The binder covers a valine-rich patch of β-strands and neighbouring loops on its target, an acyl-CoA thioester hydrolase.

Target sequence: MEPGHEVPVAVGSTRSRVEWIDTDAAGIYHNSTVVRWVEAAEAELMRARGLSGYFPAAPRVRYEVDFLAPLFFGQEVVTTVTVVRVGRSSMRLEFEVRGEEHDGRPAYVAARGAYVTVHLDRSSADHGTGAAAAPWPADWLERLGVTGR

The binder is a 124-residue nanobody, which starts as: EVQLLESGGGLVQPGGSLRLSCAASGFTFSKYYMSWVRQAPGKGPEWVSGITAYVGSTYYARSVEGRFTISRDNSKNTLYLQMNSLRAEDTAVYYCAKSRVFIEEDGDLYFDMRGQGTLVTVSS

In silico complex, binder last:
């Protein structure tokens, strides 16, 4: 790594609000909303690092979520995603969904977890048919800060 | 200049406890993953535990899970390892390490830098 130039941990973050479509009749969010927010934060991470071809090439193969507390209609939410581990053709990301102060109650973690994506080589002419796991492009790893061993 | 200074090692009986500390300077501590790595006499280095930067998730080698607890205090730029129920096989030099990701490549450990280490001896 060059002197005075430091590439920190790859992280993405987004702010959202619990919308009515996200809630049940009692105004409490559906747990499945977590994945939408997580993938929005992942998209911000990849866009900021210049990985424009990432999402079509990186299907999700595993999710683990701990649902720790409810979120309520109108509550602001901050979702943070970081890259934790990188294998040859896989990547483990972790996330935290944090409810901001709402109705006089302090901020808290509503959900936490991790997921795995796999890099597929879609260079074959027959879209989706015969796609195989492939190493992450070296320039993508560099942009994510996975360099300097 | 990046510096990692471990402390808190010593001699302890089996079943005992120790708390290791690592004082960090020369980088933005809160933006990096931190790990403990140990090296027993005559053996290669072994990753022990790690803690992520933003989410703060903790990870442990199977050999220490349930006995050791990693933590960090970003306001003091300090990494900790609480070691309980110590065993003779925990005897090693323990190193604090800074990294940007935990990489699993053919058993190799990935980290940007490590400290000088602190010796933990578990002996009756």
């Amino acid at each position: 790594m060059e002197p005075g130039h430091e590439v920190p941990v790859a992280v993405g973050s987004t702010r959202s609000r619990v919308e009515w479509i996200d809630t049940d009749a009692a105004g409490i969010y559906h747990n499945s909303t977590v994945v939408r927010w997580v993938e929005a934060a992942e998209a911000e991470l990849m866009r900021a690092r210049g990985l424009s071809g990432y999402f079509p090439a990186a299907p999700r193969v595993r999710y683990e979520v701990d649902f720790l507390a409810p979120l309520f209609f109108g509550q602001e939410v901050v979702t943070t995603v970081t890259v934790v581990r990188v294998g040859r053709s896989s990547m483990r990301l972790e996330f935290e969904v944090r409810g901001e102060e709402h109705d006089g109650r302090p901020a808290y973690v509503a959900a936490r977890g991790a997921y795995v994506t796999v890099h597929l080589d879609r260079s074959s002419a027959d879209h989706g048919t015969g796609a195989a796991a492939a190493p992450w492009p070296a320039d993508w790893l560099e942009r994510l800060g996975v360099t300097g061993r | 200049e990046v510096q990692l200074l471990e402390s808190g090692g010593g001699l302890v009986q089996p079943g005992g406890s120790l708390r290791l500390s690592c004082a960090a300077s020369g980088f933005t501590f809160s933006k990096y993953y931190m790990s403990w790595v140990r090296q027993a006499p005559g053996k290669g280095p072994e990753w022990v535990s790690g803690i992520t930067a933003y989410v703060g998730s903790t990870y442990y080698a199977r050999s220490v899970e349930g006995r050791f607890t990693i933590s960090r205090d970003n306001s003091k730029n300090t990494l900790y390892l609480q070691m309980n129920s110590l065993r003779a096989e925990d005897t090693a030099v323990y190193y604090c390490a800074k990294s940007r990701v935990f990489i699993e490549e053919d058993g190799d450990l990935y980290f940007d830098m490590r400290g000088q280490g602190t010796l933990v001896t578990v002996s009756s």

Numbering runs sequentially along each chain and follows no antibody scheme. Every structure and effect on binding here is a computed estimate, and nothing has been measured. Each mutant carries one substitution in the binder and is compared with the parent sequence, the best design up to that point.

## Mutant 1: Tyr32Leu

Does binding go down after Tyr32Leu?

Yes, predicted binding falls, so the parent sequence stays. In CDR1, Tyr32 hydrogen-bonds to target Glu6 and rests against both it and target Pro8. Leucine lacks the hydroxyl and flat ring, which may explain the loss, but the mutant cannot be placed reliably on the target.

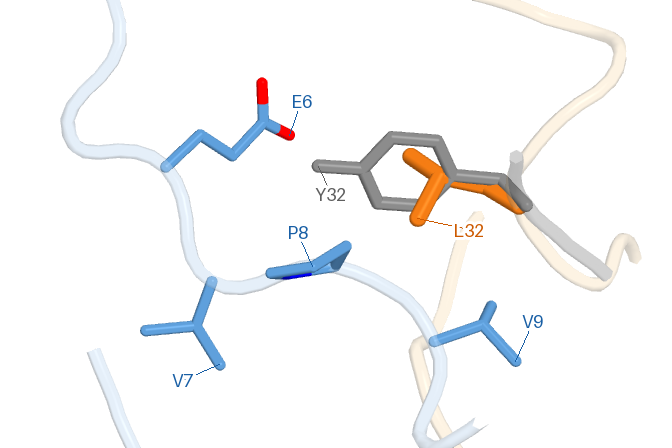
Tyr32Leu is shown with the old side chain gray, the new one orange, and target Glu6, Val7, Pro8 and Val9 blue. Throughout, dashed lines are the polar contacts of just the one model drawn; a bond that most other predictions lack is treated as absent in the text.

## Mutant 2: Tyr33His

Would you keep Tyr33His or drop it?

Keep it: predicted binding improves greatly, and this becomes the parent sequence. Histidine preserves this CDR1 position's hydrogen bond to the target's Val83 backbone and its contacts with target Val9 and Val84. It gives up tyrosine's hydrogen bond to target Thr82 and packing against target Val83. The smaller ring may fit better, though the contacts alone do not explain the gain.

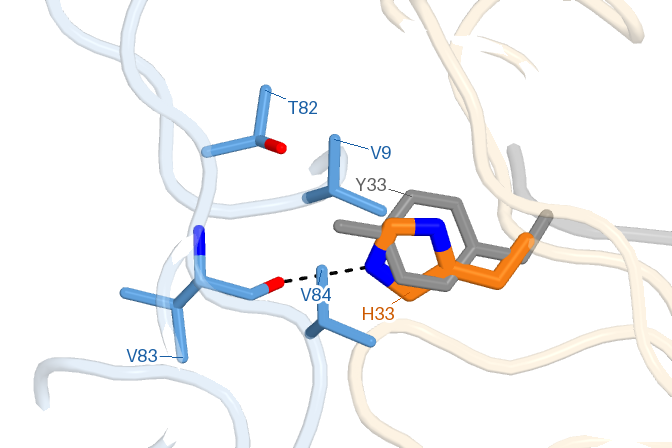
Tyr33His is shown with target Val9, Thr82, Val83 and Val84.

## Mutant 3: Val55His

Is Val55His bad news for binding?

Yes, modelled binding suffers, and valine stays. Val55 in CDR2 lies against target Glu94 and Phe95. Histidine keeps these contacts, reaches target Glu96 and hydrogen-bonds to target Thr80, while binder Thr52 loses its packing against target Glu94. Perhaps the added contacts do not repay the cost of accommodating a larger, polar ring.

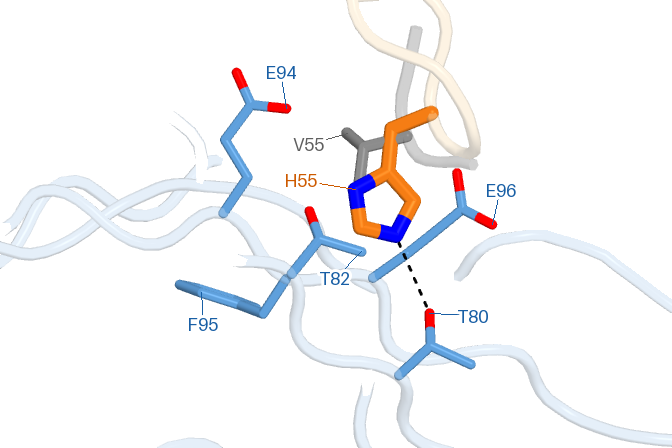
Val55His is shown with target Thr80, Glu94, Phe95 and Glu96.

## Mutant 4: His33Val

What does His33Val do to binding?

It severely impairs predicted binding and is dropped. No dependable model of the complex emerges. Valine's side chain cannot replace histidine's hydrogen bond to the target's Val83 backbone, a plausible cause.

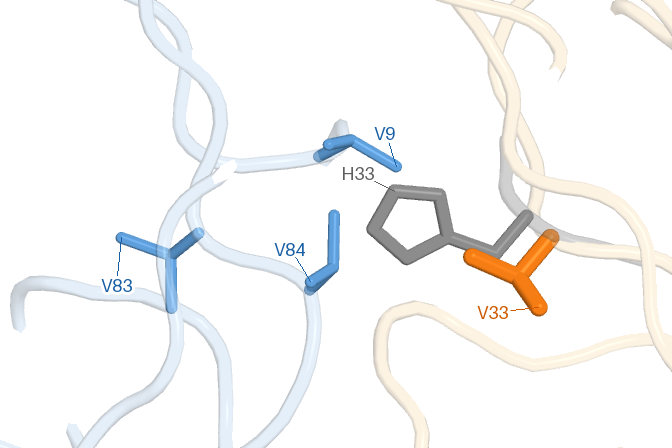
His33Val is shown with target Val9, Val83 and Val84.

## Mutant 5: Tyr59Lys

Would ordering Tyr59Lys give you a better binder?

No, an equivalent one is predicted, so the parent sequence stands. Tyr59 in CDR2 touches target Val84 and hydrogen-bonds to target Arg92 and Glu94. Lysine loses these contacts and brings its positive charge near target Arg85. The level outcome suggests that tyrosine offers little net benefit, although new packing elsewhere may compensate.

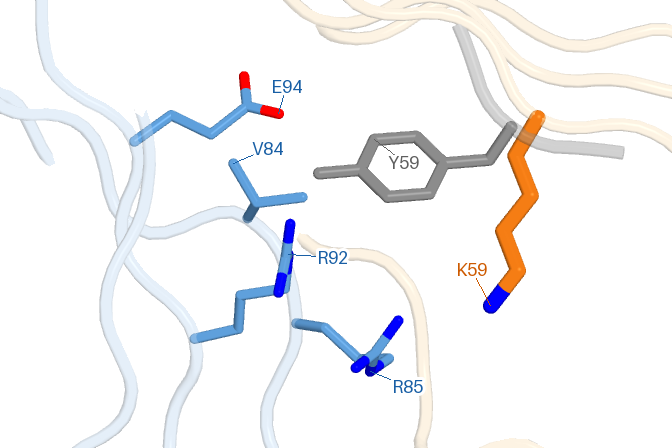
Tyr59Lys is shown with target Val84, Arg85, Arg92 and Glu94.

## Mutant 6: His33Phe

Does His33Phe affect how the binder binds?

It seems to: computed binding weakens, and histidine stays. Phenylalanine contacts target Val9, Thr82, Val83 and Val84 but cannot make histidine's hydrogen bond. Binder Lys31 also loses its backbone pairing with target Val9. Extra packing is apparently a poor exchange for these bonds.

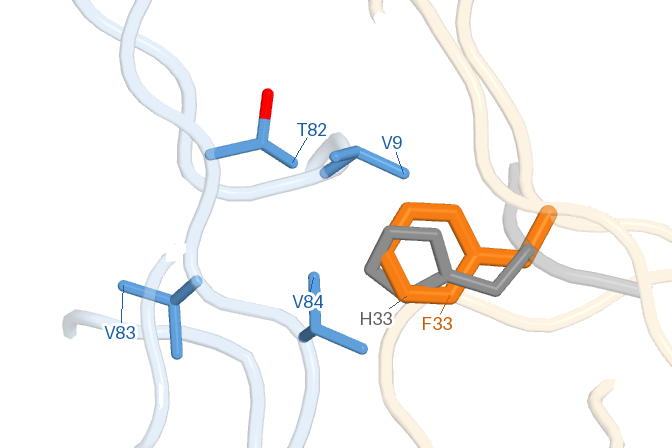
His33Phe is shown with target Val9, Thr82, Val83 and Val84.

## Mutant 7: Arg100Asn

Does binding go down after Arg100Asn?

No, it is predicted to rise, and Asn100 joins the parent sequence. In CDR3, arginine lies against target Val7, Pro8, Val9 and Gly145. Asparagine hydrogen-bonds to the backbones of target Val7 and Gly145, and binder Glu104 gains a backbone bond with target Val86. A short amide seems well suited to bridging the exposed backbone of two target loops.

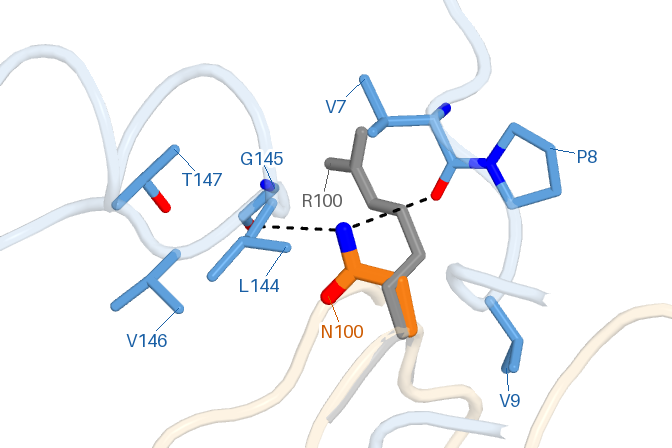
Arg100Asn is shown with target Val7 to Val9 and Leu144 to Thr147.

## Mutant 8: Glu105Asp

Would you keep Glu105Asp or drop it?

Either would do, since predicted binding hardly shifts; the parent sequence retains glutamate. Neither residue at this CDR3 position makes lasting contact with the target, so shortening the side chain presumably matters little.

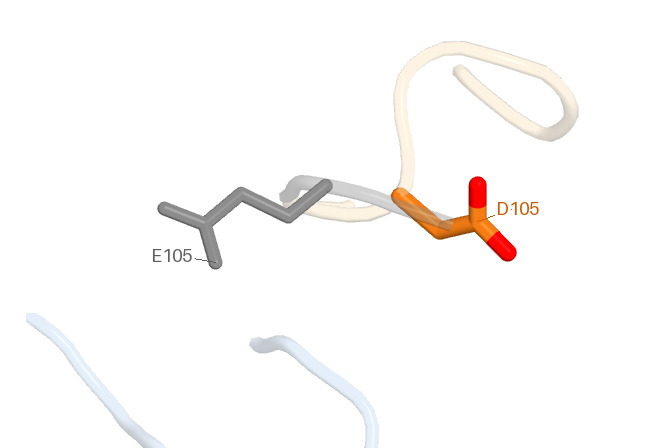
Glu105Asp is shown with no target residue near enough to draw.

## Mutant 9: His33Phe with Asn100

Is His33Phe bad news now that the parent sequence has Asn100?

Yes, predicted binding suffers again, and histidine stays. The hydrogen bond to the target's Val83 backbone disappears, as does binder Lys31's pairing with target Val9. Gains elsewhere, including a salt bridge from binder Lys98 to target Glu6, apparently fall short of compensating.

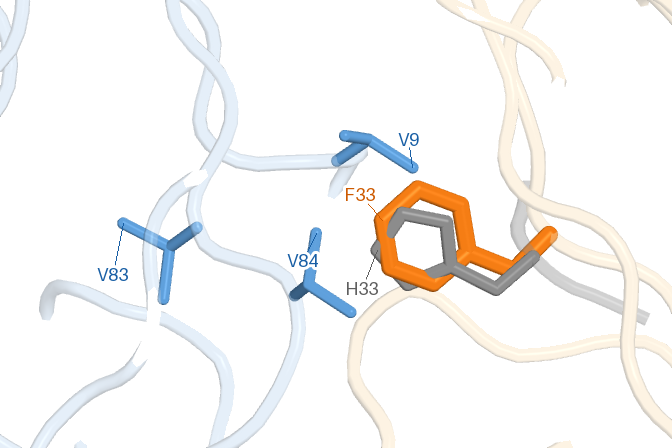
His33Phe is shown with target Val9, Val83 and Val84.

## Mutant 10: His33Val with Asn100

What does His33Val do in this parent sequence?

It sharply impairs modelled binding and is dropped. Valine only grazes target Val9, losing histidine's contact with target Val84 and its bond to the target's Val83 backbone. It appears too short as well as lacking a polar group.

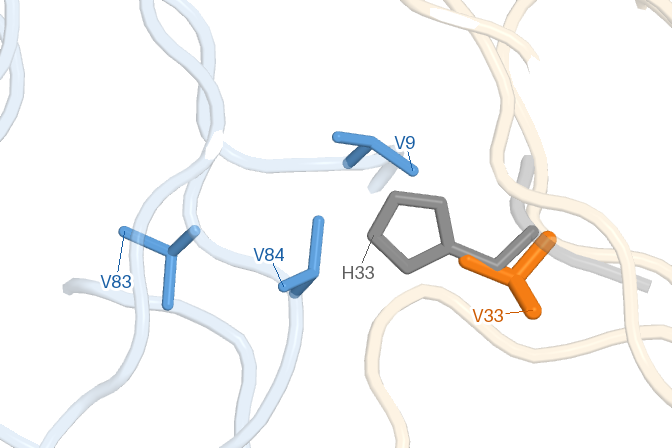
His33Val is shown with target Val9, Val83 and Val84.

## Mutant 11: Tyr54Trp

Would ordering Tyr54Trp give you a better binder?

No, a far worse one is expected, so tyrosine stays. Tyr54 in CDR2 nestles against target Val9, Val11 and Thr82. Tryptophan may be too bulky here, but the mutant's placement is too uncertain to confirm that.

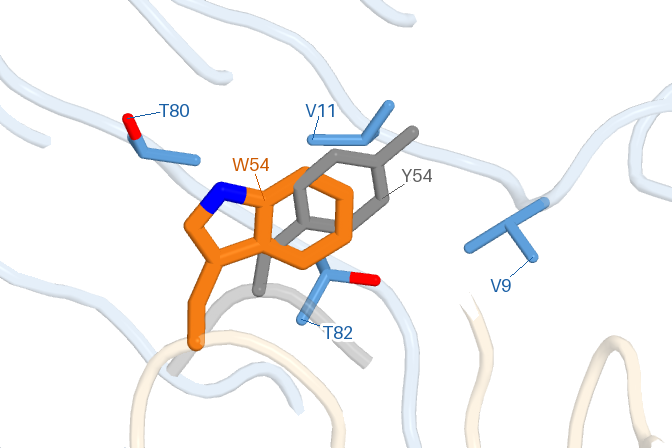
Tyr54Trp is shown with target Val9, Val11, Thr80 and Thr82.

## Mutant 12: Tyr59Gly

Does Tyr59Gly affect how the binder binds?

It seems to: predicted binding improves, and Gly59 is carried forward. Tyrosine's contacts with target Val84, Arg92 and Glu94 vanish with nothing in their place, so contacts do not explain the gain. As with lysine, the ring appears dispensable; glycine might also relieve crowding or backbone strain.

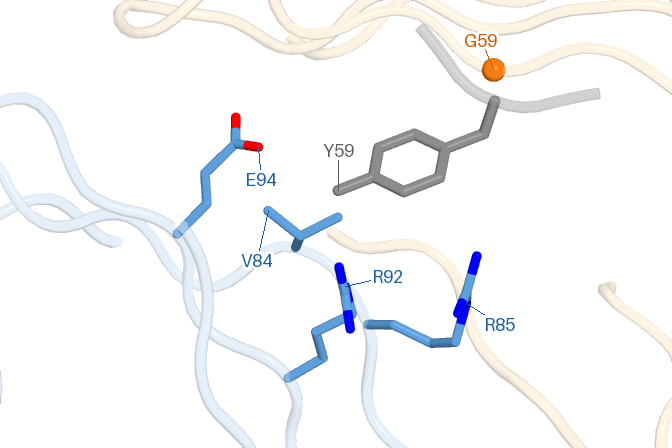
Tyr59Gly is shown with target Val84, Arg85, Arg92 and Glu94.

## Mutant 13: Glu104Trp

Does binding go down after Glu104Trp?

Yes, computed binding falls, and glutamate stays. Both residues at this CDR3 position lean on target Arg85 and pair with the backbone of target Val86, so the contacts reveal no cause. Losing negative charge beside the arginine may matter, since Glu104 forms a salt bridge with it in the starting design.

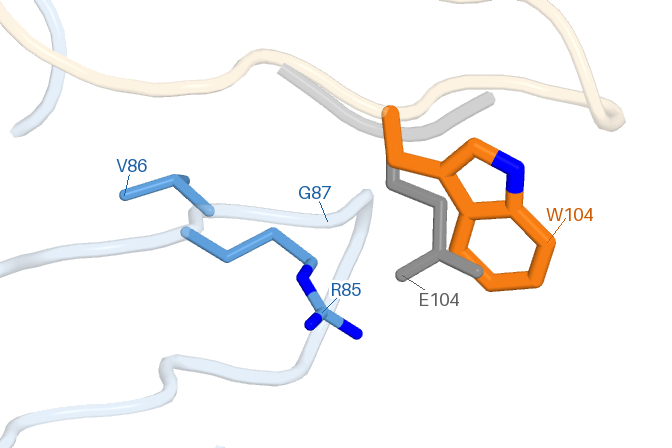
Glu104Trp is shown with target Arg85, Val86 and Gly87.

## Mutant 14: Phe102Asp

Would you keep Phe102Asp or drop it?

Drop it: predicted binding suffers badly. Phe102 in CDR3 makes strand-like backbone hydrogen bonds with target Val84 and Val86 and lies against target Val84 and Arg85. The mutant has no trustworthy bound arrangement. Aspartate is costly to bury and poor at forming strands, so it may disrupt the pairing.

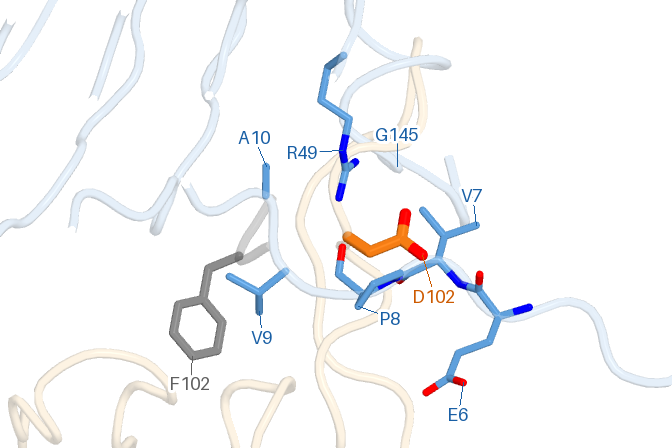
Phe102Asp is laid onto the parent's pose, with target Glu6 to Ala10, Arg49 and Gly145 drawn.

## Mutant 15: Phe102Ile

Is Phe102Ile bad news for binding?

No, it is good news: predicted binding rises, and the substitution is kept. Isoleucine retains the backbone bonds to target Val84 and Val86 and the contact with target Arg85, though it no longer packs against that Val84. Its β-branched, hydrophobic side chain may favor the extended backbone that the pairing needs.

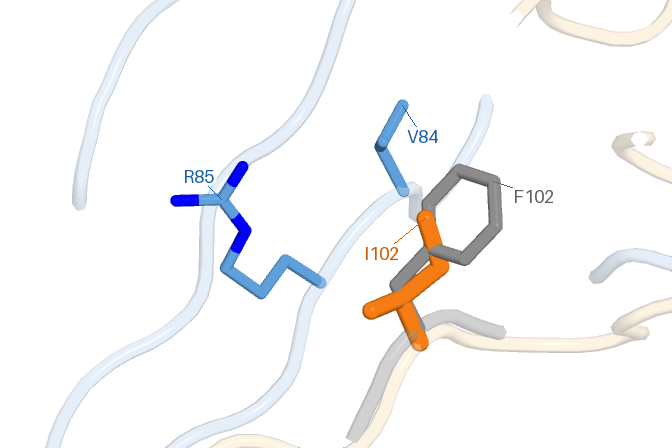
Phe102Ile is shown with target Val84 and Arg85.

## What the target wants

The best design combines Tyr33His, Tyr59Gly, Arg100Asn and Phe102Ile, and is predicted to bind far better than the start, with a confidently modelled interface.

Its sequence is: EVQLLESGGGLVQPGGSLRLSCAASGFTFSKYHMSWVRQAPGKGPEWVSGITAYVGSTGYARSVEGRFTISRDNSKNTLYLQMNSLRAEDTAVYYCAKSNVIIEEDGDLYFDMRGQGTLVTVSS

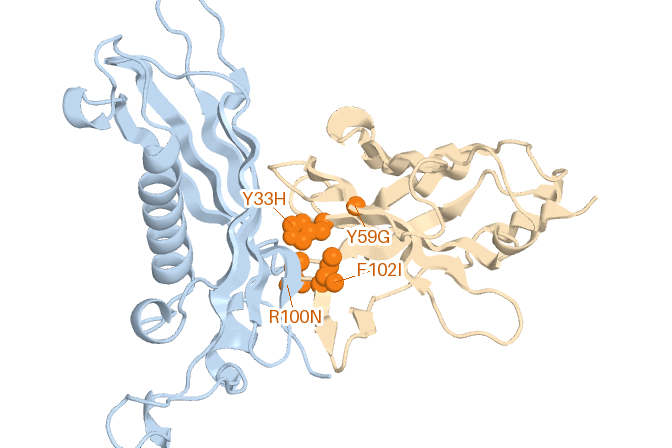
The whole complex shows the target in pale blue and the binder in pale orange, with side chains that differ from the start as orange spheres.

The predictions favor a binder that hydrogen-bonds to the target's exposed backbone while covering its valines. In CDR1, they prefer tyrosine at 32 and histidine's compact, hydrogen-bonding ring at 33. In CDR2, they prefer tyrosine at 54, valine at 55 and glycine at 59, while the untested Thr52 and Ser57 bond to target Glu94. In CDR3, they favor a short amide at 100, a strand-forming hydrophobic residue at 102 and glutamate at 104, beside target Arg85.

They argue against leucine at binder position 32, valine or larger rings at 33, bulkier rings at 54, 55 and 104, and aspartate at 102. On this surface, close fit and backbone pairing appear to count for more than added contacts.